Computational redesign of a nanobody against a Deinococcus HigB-family toxin

The target was the HigB family toxin of a type II toxin-antitoxin system from Deinococcus.

Target sequence: MGQRAAVSCRVFISSLPFMRSSHRLSRAMNVITSATLRRVQDEYPDAADALEDWHTIVRRTTFGTFADIRDTFATASWVGPDYVIFNIRGNHYRLITRVNFPYQSFFLKHFLTHADYDHWQP

Starting nanobody, with both chains numbered sequentially from the first residue shown: QVQLVQSGGGLVQAGGSLRLSCAASVRDFRVVIMGWYRQAPGKQRELVADITNNGNTEYADSGKGRFTISRDNAKNTVYLQMNRLKPEDTAVYYCHAIVVGDDQFSAWGQGTQVTVSS

The predicted pose of the binder on its target:
């Protein structure tokens, strides 16, 4: 029941506003989209709390570079050109995102088991 | 594992003040967010206030302007100053922390009763 299927979210970037943020130091990350995150939590109830904790951290935090992400999430992985992979529920799941630092956004792309992630290609 | 130890709370008359404290004991984890939730009789647990490790705060509307959250990162301790208390603030207050290390998870304190009488 959807547990094995990768949850893909369509990234809709039809006209992202350019935000000139020279020293907007407290601007936190947006997660695109919250509806997709809720659907993943519904489909993977055993990960729902971990995903909520992840979401709370990112929406309250400013990340300017991947190094900043790793300072908070020590196990996060970078896969070029802009993928950031987070461990959810320890080693059980991978949350695959794309990051845009100027717009302070993570775009949710896939949610995979550890085993399915071994075969994932960008 | 994380252990959260709360102190403070009790009975106070309306208009009074209380200060809650919560100390986190952690190893191999960093405390990224700390704060308080509360649960009144017959109600769901709700956020009161929280603060990130860099000092960014959020407040629920119900306590905005009356409650102040602060954090001592050296002690992994968070404080909630509650002023101008109202009977509606009566609840059990729970310390909450989100920690990150090899994993991320939430931890909760034991809870403390705050009772505001008129």
């Amino acid at each position: 029941m959807g547990q094995r299927a990768a949850v893909s979210c369509r990234v809709f970037i039809s006209s992202l506003p350019f935000m000139r943020s020279s020293h907007r130091l407290s601007r936190a990350m947006n997660v695109i989209t919250s509806a997709t995150l809720r659907r993943v939590q519904d489909e993977y109830p055993d990960a729902a709390d971990a995903l909520e904790d992840w979401h709370t951290i990112v929406r309250r935090t400013t990340f300017g570079t991947f190094a900043d992400i790793r300072d908070t999430f020590a196990t996060a992985s970078w896969v070029g050109p802009d993928y950031v992979i987070f461990n959810i529920r320890g080693n059980h799941y991978r949350l695959i995102t794309r990051v845009n630092f100027p717009y302070q956004s993570f775009f949710l792309k896939h949610f995979l088991t550890h085993a399915d992630y071994d075969h994932w290609q960008p | 594992q994380v252990q959260l130890v709360q102190s403070g709370g009790g009975l106070v008359q309306a208009g009074g003040s209380l200060r809650l404290s919560c100390a986190a004991s952690v190893r191999d984890f960093r405390v990224v967010i700390m704060g308080w939730y509360r649960q009144a009789p017959g109600k769901q647990r709700e956020l009161v206030a929280d603060i990130t490790n860099n000092g960014n705060t959020e407040y629920a509307d119900s306590g905005k302007g009356r409650f102040t959250i602060s954090r001592d990162n050296a002690k992994n301790t968070v404080y909630l100053q509650m002023n101008r208390l109202k009977p509606e603030d009566t609840a059990v207050y729970y310390c909450h922390a989100i920690v990150v290390g090899d994993d991320q998870f939430s931890a909760w304190g034991q809870g403390t009763q705050v009772t505001v009488s008129s």

All structures and outcomes described here were computed, and no binding was measured in the laboratory.

Step 1 combined E58D + F105K, one mutation in CDR2 and one in CDR3 of the binder. The modelled interaction became plainly stronger, and both were carried forward. E58 had formed salt bridges with target R59 and R60 and had packed against R60, whereas D58 kept only a light contact with R60. At position 105, both phenylalanine and lysine lay at the edge of target D53. The lost salt bridges do not explain the gain. A positive lysine near an acidic aspartate may have helped, but the pair was not separated.

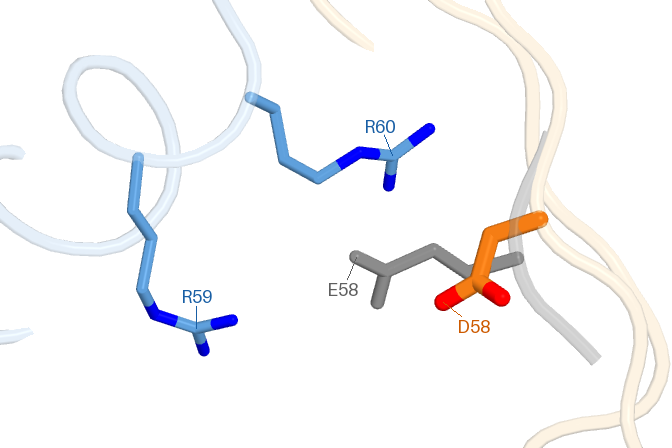
E58D, with the old side chain in gray, the new one in orange and target residues R59 and R60 in blue. Throughout, dashed lines are the polar contacts of just the one model drawn; the description keeps to bonds found in a majority of the models.

Step 2 tested Q104I in CDR3, on its own. This mutation was predicted to stabilize the complex by a large margin, and it joined the working design. Q104 had packed on target D53, W54, I57 and F73, and its side chain had hydrogen-bonded to the backbone of N87. I104 kept the packing on D53, W54 and F73 but lost I57 and the hydrogen bond. The likely reason is that a greasy side chain suits a contact beside W54 and F73 better than a polar amide does, even at the price of one hydrogen bond.

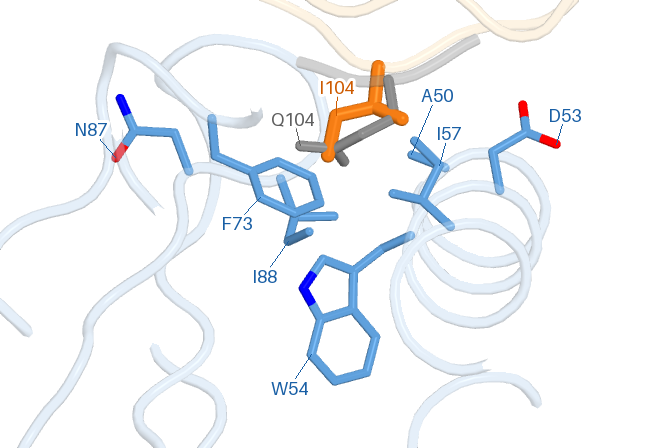
Q104I, shown with target residues A50, D53, W54, I57, F73, N87 and I88.

Step 3 placed a proline in CDR1 with R30P. In silico the variant underperformed the working design by a wide margin, so R30 was retained. The R30 side chain had hydrogen-bonded to the backbone of target D71, and P30 had no lasting contact with the target. The binder also shifted in its modelled pose: D50 now packed on target R60, while the hydrogen bond from the backbone of N56 to R60 disappeared. Proline has no side-chain group able to replace the arginine's hydrogen bond, which probably accounts for part of the loss.

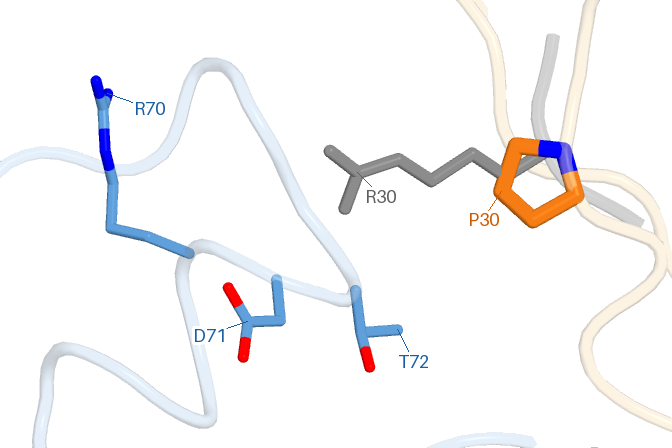
R30P, shown with target residues R70, D71 and T72.

Step 4 returned position 58 to its original residue with D58E. The predicted interaction was essentially unchanged, and the working design kept D58. The longer E58 packed on target R60 and formed a salt bridge with it, where D58 had made only slight contact. That the added contacts brought no predicted gain suggests that a salt bridge from this position is worth little here, perhaps because both residues carry the same negative charge near R60.

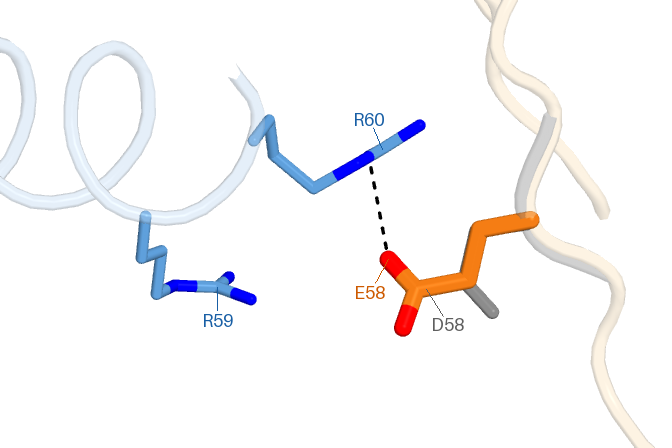
D58E, shown with target residues R59 and R60.

Step 5 joined G101Y + K105H, both in CDR3. The complex was predicted to be strongly destabilized, and neither mutation was kept. G101 had lightly touched target T75, and Y101 had no lasting contact. H105, like K105 before it, stayed at the margin of D53. The small contact changes do not account for so large a loss. One possibility is that a bulky tyrosine fits poorly where glycine had been, but the histidine may have contributed as well.

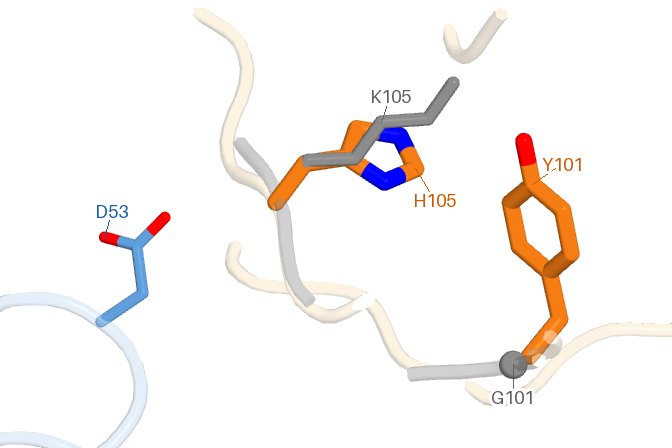
K105H and G101Y, shown with target residue D53.

Step 6 changed two other CDR3 positions with V100F + D103H. The modelled interaction weakened greatly, and the working design stood. V100 had packed on target F73, while D103 had packed on R89 and hydrogen-bonded through its side chain to the backbone of G90. The variant's placement on the target was too uncertain for its new contacts to be read. Replacing an acid beside R89 removes a favorable charge pairing, which may be one cause, although the larger F100 cannot be excluded as another.

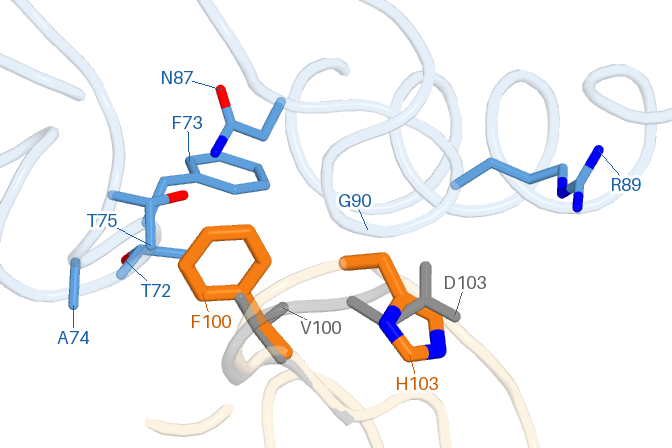
V100F and D103H, with the variant laid onto the earlier design's pose, shown with target residues T72, F73, A74, T75, N87, R89 and G90.

Step 7 paired I33M in CDR1 with D103V in CDR3. It underperformed in silico by a large margin and was set aside. M33 packed on the same target residues as I33 had: T56, I57 and R60. At position 103 the change was more visible, since V103 only grazed R89 and G90 and could not make the aspartate's side-chain hydrogen bond to the G90 backbone. The loss of that polar contact is the more apparent explanation, though the methionine was not tested alone.

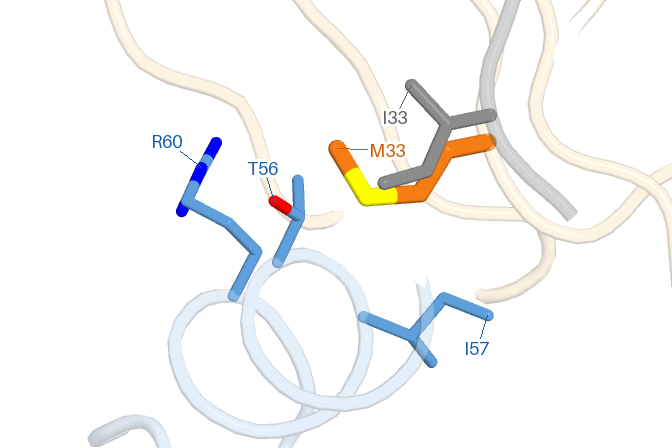
I33M, shown with target residues T56, I57 and R60.

Step 8 brought together V32N + N56S + D58N, the first in CDR1 and the others in CDR2. The trio was predicted to stabilize the complex plainly, and all three mutations entered the working design. V32 had packed on target I57 and T72, and N32 kept only I57. N56 had bonded to R60 through its own backbone and also from its side chain to the R60 backbone; S56 retained just the first of these. Position 58 touched R60 lightly before and after. Since the contacts thinned, they do not explain the improvement, and it cannot be assigned to any one of the three.

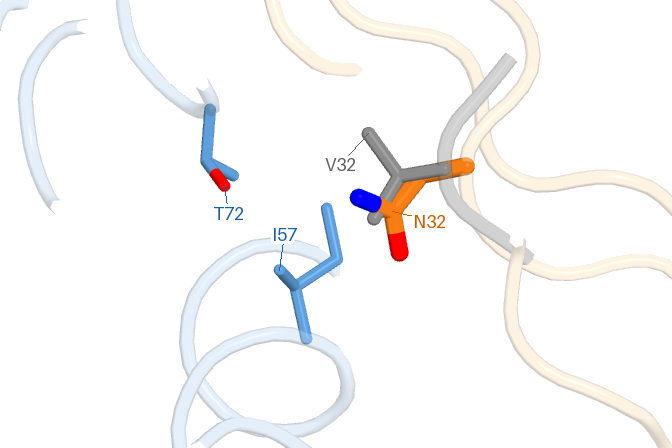
V32N, shown with target residues I57 and T72.

Step 9 tested D50S + S56N, both in CDR2. The modelled interaction was weaker, and the working design remained as it was. D50 had formed a salt bridge with target R60, which S50 replaced with a hydrogen bond. Residue 56 held its backbone hydrogen bond to R60 as either serine or asparagine. Exchanging a charged partner of an arginine for a neutral one plausibly cost binding strength in the prediction, although S56N came along with it.

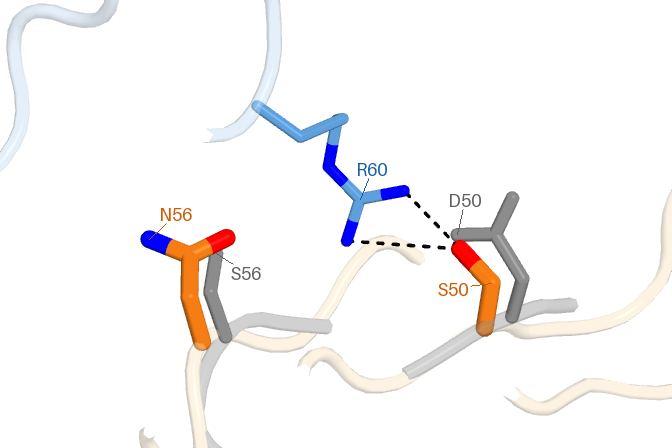
S56N and D50S, shown with target residue R60.

Step 10 combined S56G + G101R + I104V, spanning CDR2 and CDR3. The complex was predicted to be much less stable, and none of the three was adopted. G56 preserved the backbone hydrogen bond to target R60. R101 brushed A74 where G101 had brushed T75. V104 still packed on D53 and F73 but no longer on W54, and R30 lost its hydrogen bond to the D71 backbone. Valine is smaller than isoleucine and probably fills the site by W54 less well, but the shares of the three mutations are unknown.

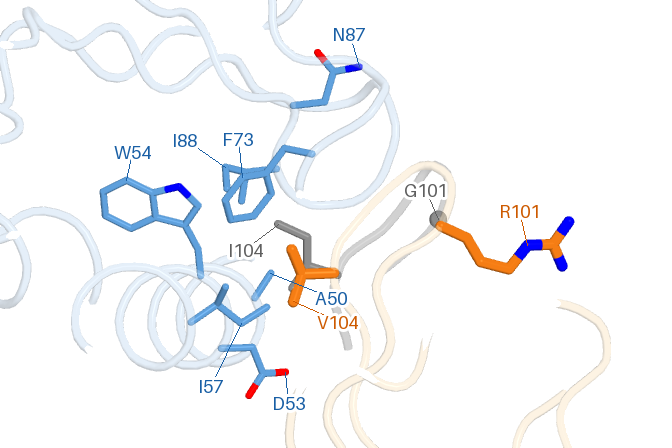
I104V and G101R, shown with target residues A50, D53, W54, I57, F73, N87 and I88.

Step 11 put an acid into CDR1 with I33E, alone. It performed far worse in silico, and I33 stayed. The isoleucine had packed on target T56, I57 and R60; the glutamate formed a salt bridge with R60 but no longer packed on the three. A new charge pair thus failed to make up for the lost contact, probably because a charged side chain is costly to place against a hydrophobic residue such as I57.

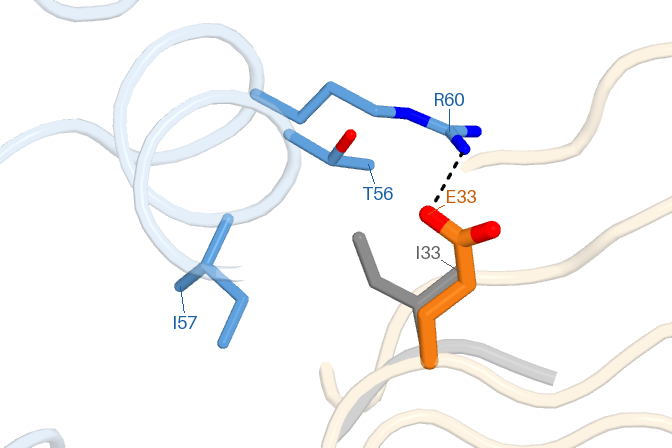
I33E, shown with target residues T56, I57 and R60.

Step 12 introduced N32I + S56I + K105P across all three loops. The modelled interaction became much weaker, and the working design was unchanged. I32 packed on target I57 and also on T72, one more residue than N32 had reached. I56 kept the backbone hydrogen bond to R60, and P105 remained at the edge of D53, as K105 had. These contacts do not explain the loss. Proline's rigidity in CDR3 is one candidate, but the three mutations were not separated.

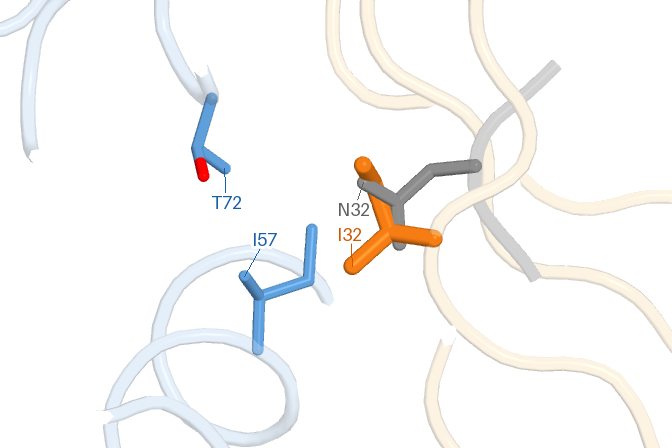
N32I, shown with target residues I57 and T72.

Step 13 tested I104P by itself. The mutation was predicted to destabilize the complex strongly, and I104 was retained. P104 packed on the same target residues as the isoleucine: D53, W54 and F73. There were even additional hydrogen bonds, from the D102 backbone to T75 and from the D103 side chain to the backbone of R89. The listed contacts therefore do not account for the result; proline's restriction of the loop backbone may.

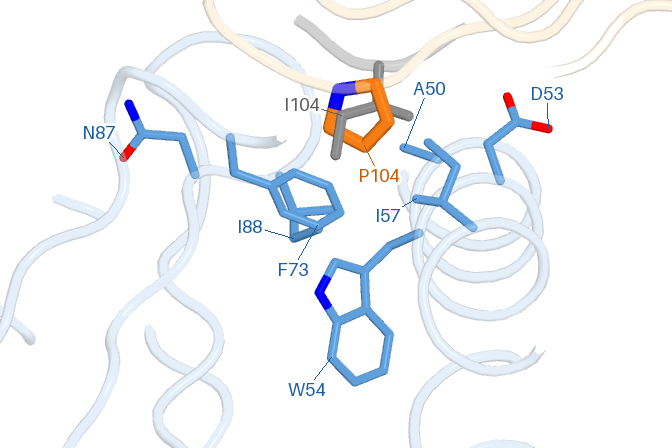
I104P, shown with target residues A50, D53, W54, I57, F73, N87 and I88.

Step 14 joined D50G + S56E in CDR2. In silico it fell far behind the working design, which was kept. D50 had formed its salt bridge with target R60, and the S56 backbone had hydrogen-bonded to the same arginine. The variant could not be placed reliably, so its own contacts cannot be described. Glycine has no side chain with which to pair with R60, a probable part of the loss, and the acid at position 56 evidently did not compensate.

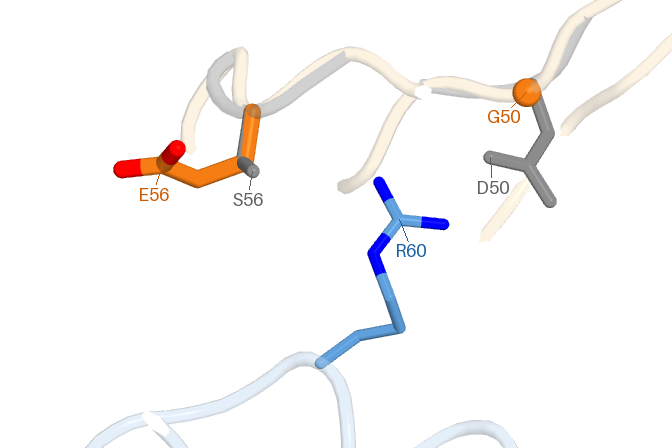
S56E and D50G, with the variant laid onto the earlier design's pose, shown with target residue R60.

Step 15 made N58E + I104N + K105F together. The complex was predicted to be less stable, and the working design stood. E58 gained salt bridges with target R59 and R60 and packed on R60. N104, however, held only F73, losing D53 and W54, while V100 lost its packing on F73 and D103 its packing on R89. F105 touched D53 lightly, as K105 had. A small polar asparagine is a poor substitute for isoleucine beside W54, which may have outweighed the added charge pairs.

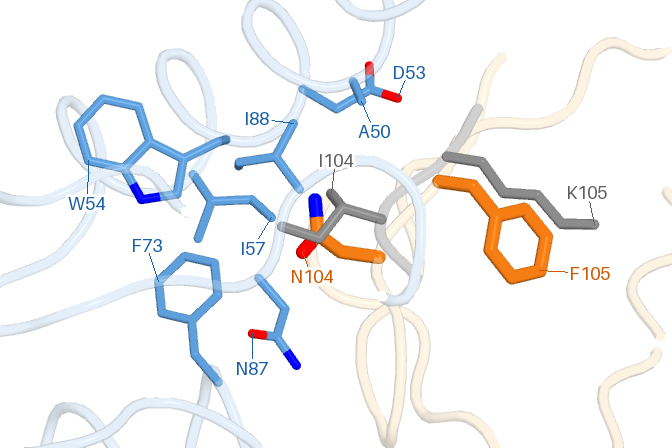
I104N and K105F, shown with target residues A50, D53, W54, I57, F73, N87 and I88.

Step 16 tested D102H in CDR3. The prediction hardly moved, and D102 was kept. Both the aspartate and the histidine touched target T75 and G90 only lightly. With so little contact in either case, a change of charge and shape at this position would be expected to matter little.

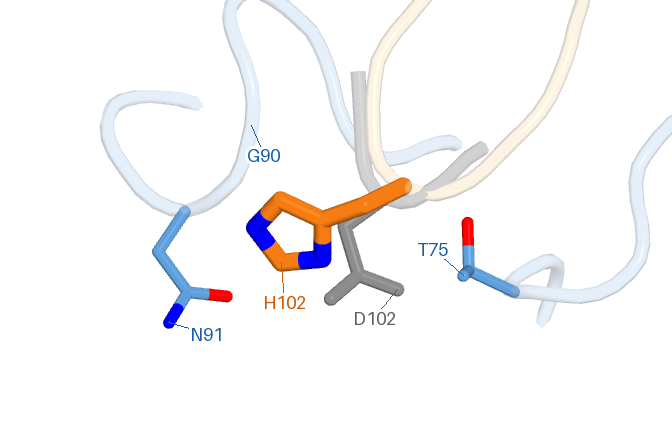
D102H, shown with target residues T75, G90 and N91.

Step 17 combined T57I + N58Q + I104N. The modelled interaction weakened sharply, and all three were dropped. I57 of the binder, like T57, only skimmed target R60, while Q58 packed on R60 and S56 gained a hydrogen bond to it. Against this, N104 again kept only F73, D103 lost its packing on R89, and R30 lost its bond to the D71 backbone. V100 moved from F73 to T72. The loss of greasy contact at position 104 is a reasonable partial explanation, with the CDR2 mutations still in doubt.

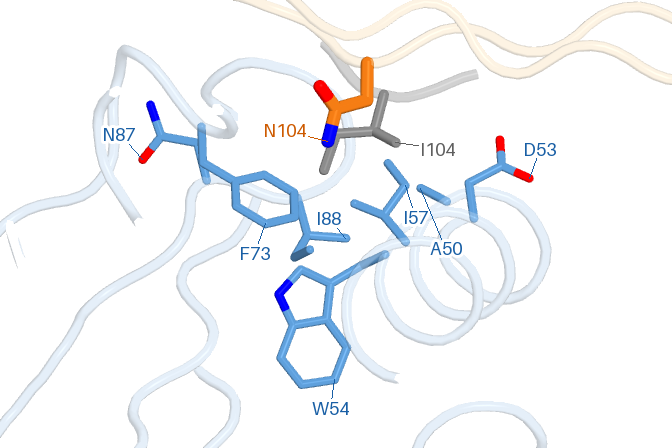
I104N, shown with target residues A50, D53, W54, I57, F73, N87 and I88.

Step 18 shortened the CDR1 side chain with I33S, alone. The variant was predicted to bind less well, and I33 remained. The isoleucine's packing on target T56, I57 and R60 vanished, and S33 made no lasting contact in its place. Serine is too small and too polar to replace that hydrophobic surface, which fits the loss.

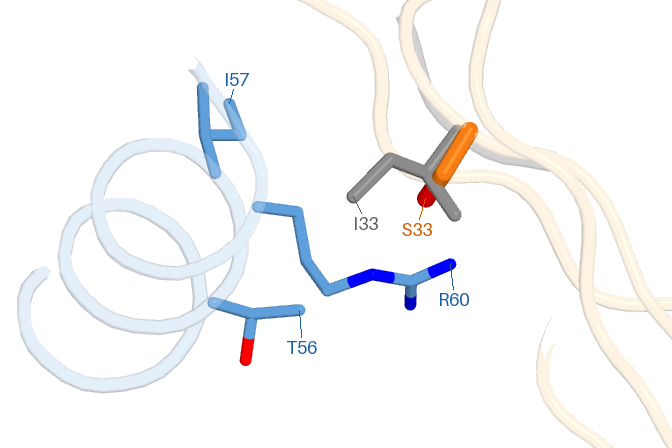
I33S, shown with target residues T56, I57 and R60.

Step 19 paired N32P in CDR1 with I104Q in CDR3. It underperformed in silico, and the working design was retained. Q104 packed on target D53, W54, I57 and F73 and regained the side-chain hydrogen bond to the N87 backbone. P32 packed on I57 and T72, R30 packed on D71 and T72, and the D102 backbone bonded to T75. I33, though, lost its packing on T56 and I57. The weaker result despite many new contacts agrees with a preference for a greasy residue at position 104, but N32P may share the blame.

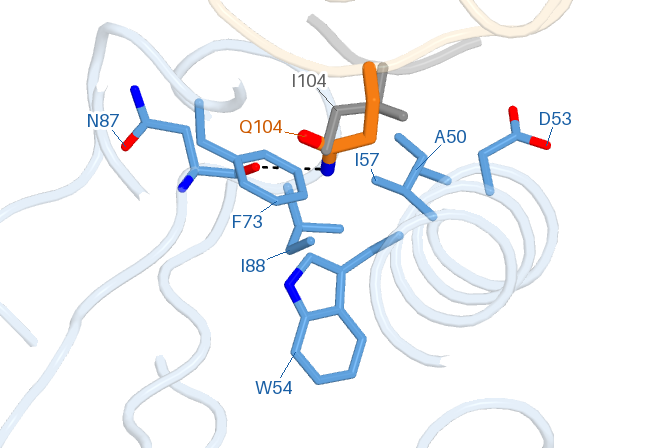
I104Q, shown with target residues A50, D53, W54, I57, F73, N87 and I88.

The best design overall was therefore the one reached at step 8, which carries V32N + N56S + E58N + Q104I + F105K relative to the start. It was predicted to bind far better than the starting nanobody.

Final design: QVQLVQSGGGLVQAGGSLRLSCAASVRDFRVNIMGWYRQAPGKQRELVADITNNGSTNYADSGKGRFTISRDNAKNTVYLQMNRLKPEDTAVYYCHAIVVGDDIKSAWGQGTQVTVSS

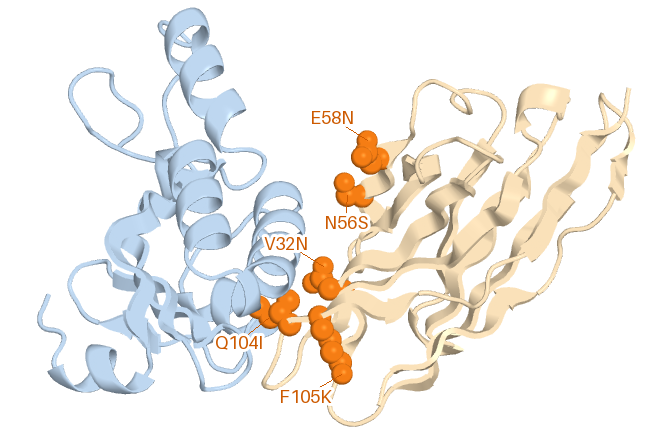
The whole final complex, with the target in pale blue, the binder in pale orange and the side chains that differ from the start as orange spheres.

Taken together, the predictions favor a binder that offers this toxin greasy side chains in two places and well-placed polar or charged ones around them. Position 104 carries the clearest lesson: isoleucine beside target D53, W54 and F73 far surpassed glutamine, and proline alone was far worse. Valine, asparagine and glutamine also appeared only in losing combinations. Position 33 likewise favors isoleucine against T56, I57 and R60, since serine and glutamate each lost on their own; methionine remains unresolved.

Around these, R30 is best kept for its side-chain bond to the D71 backbone. An acid at position 50 appears to suit R60, and an aspartate at 103 appears to suit R89 and G90, although their replacements were always tested alongside other mutations. V100 packs on F73 and is a cautious choice to keep, and larger residues at G101 are a risk, again with the effects unseparated.

Other positions are more tolerant or less certain. Aspartate and glutamate at 58 were predicted to be equivalent, and D102 could become histidine with little effect. The asparagines at 32 and 58 and the serine at 56 are supported only as a group, and K105 only together with E58D. What the predictions advise against is proline at 30 or 104, polar or charged residues in place of I33, and trading the greasy contact at 104 for an extra hydrogen bond. More contacts did not reliably mean a better predicted complex; the kind of side chain at each site mattered more.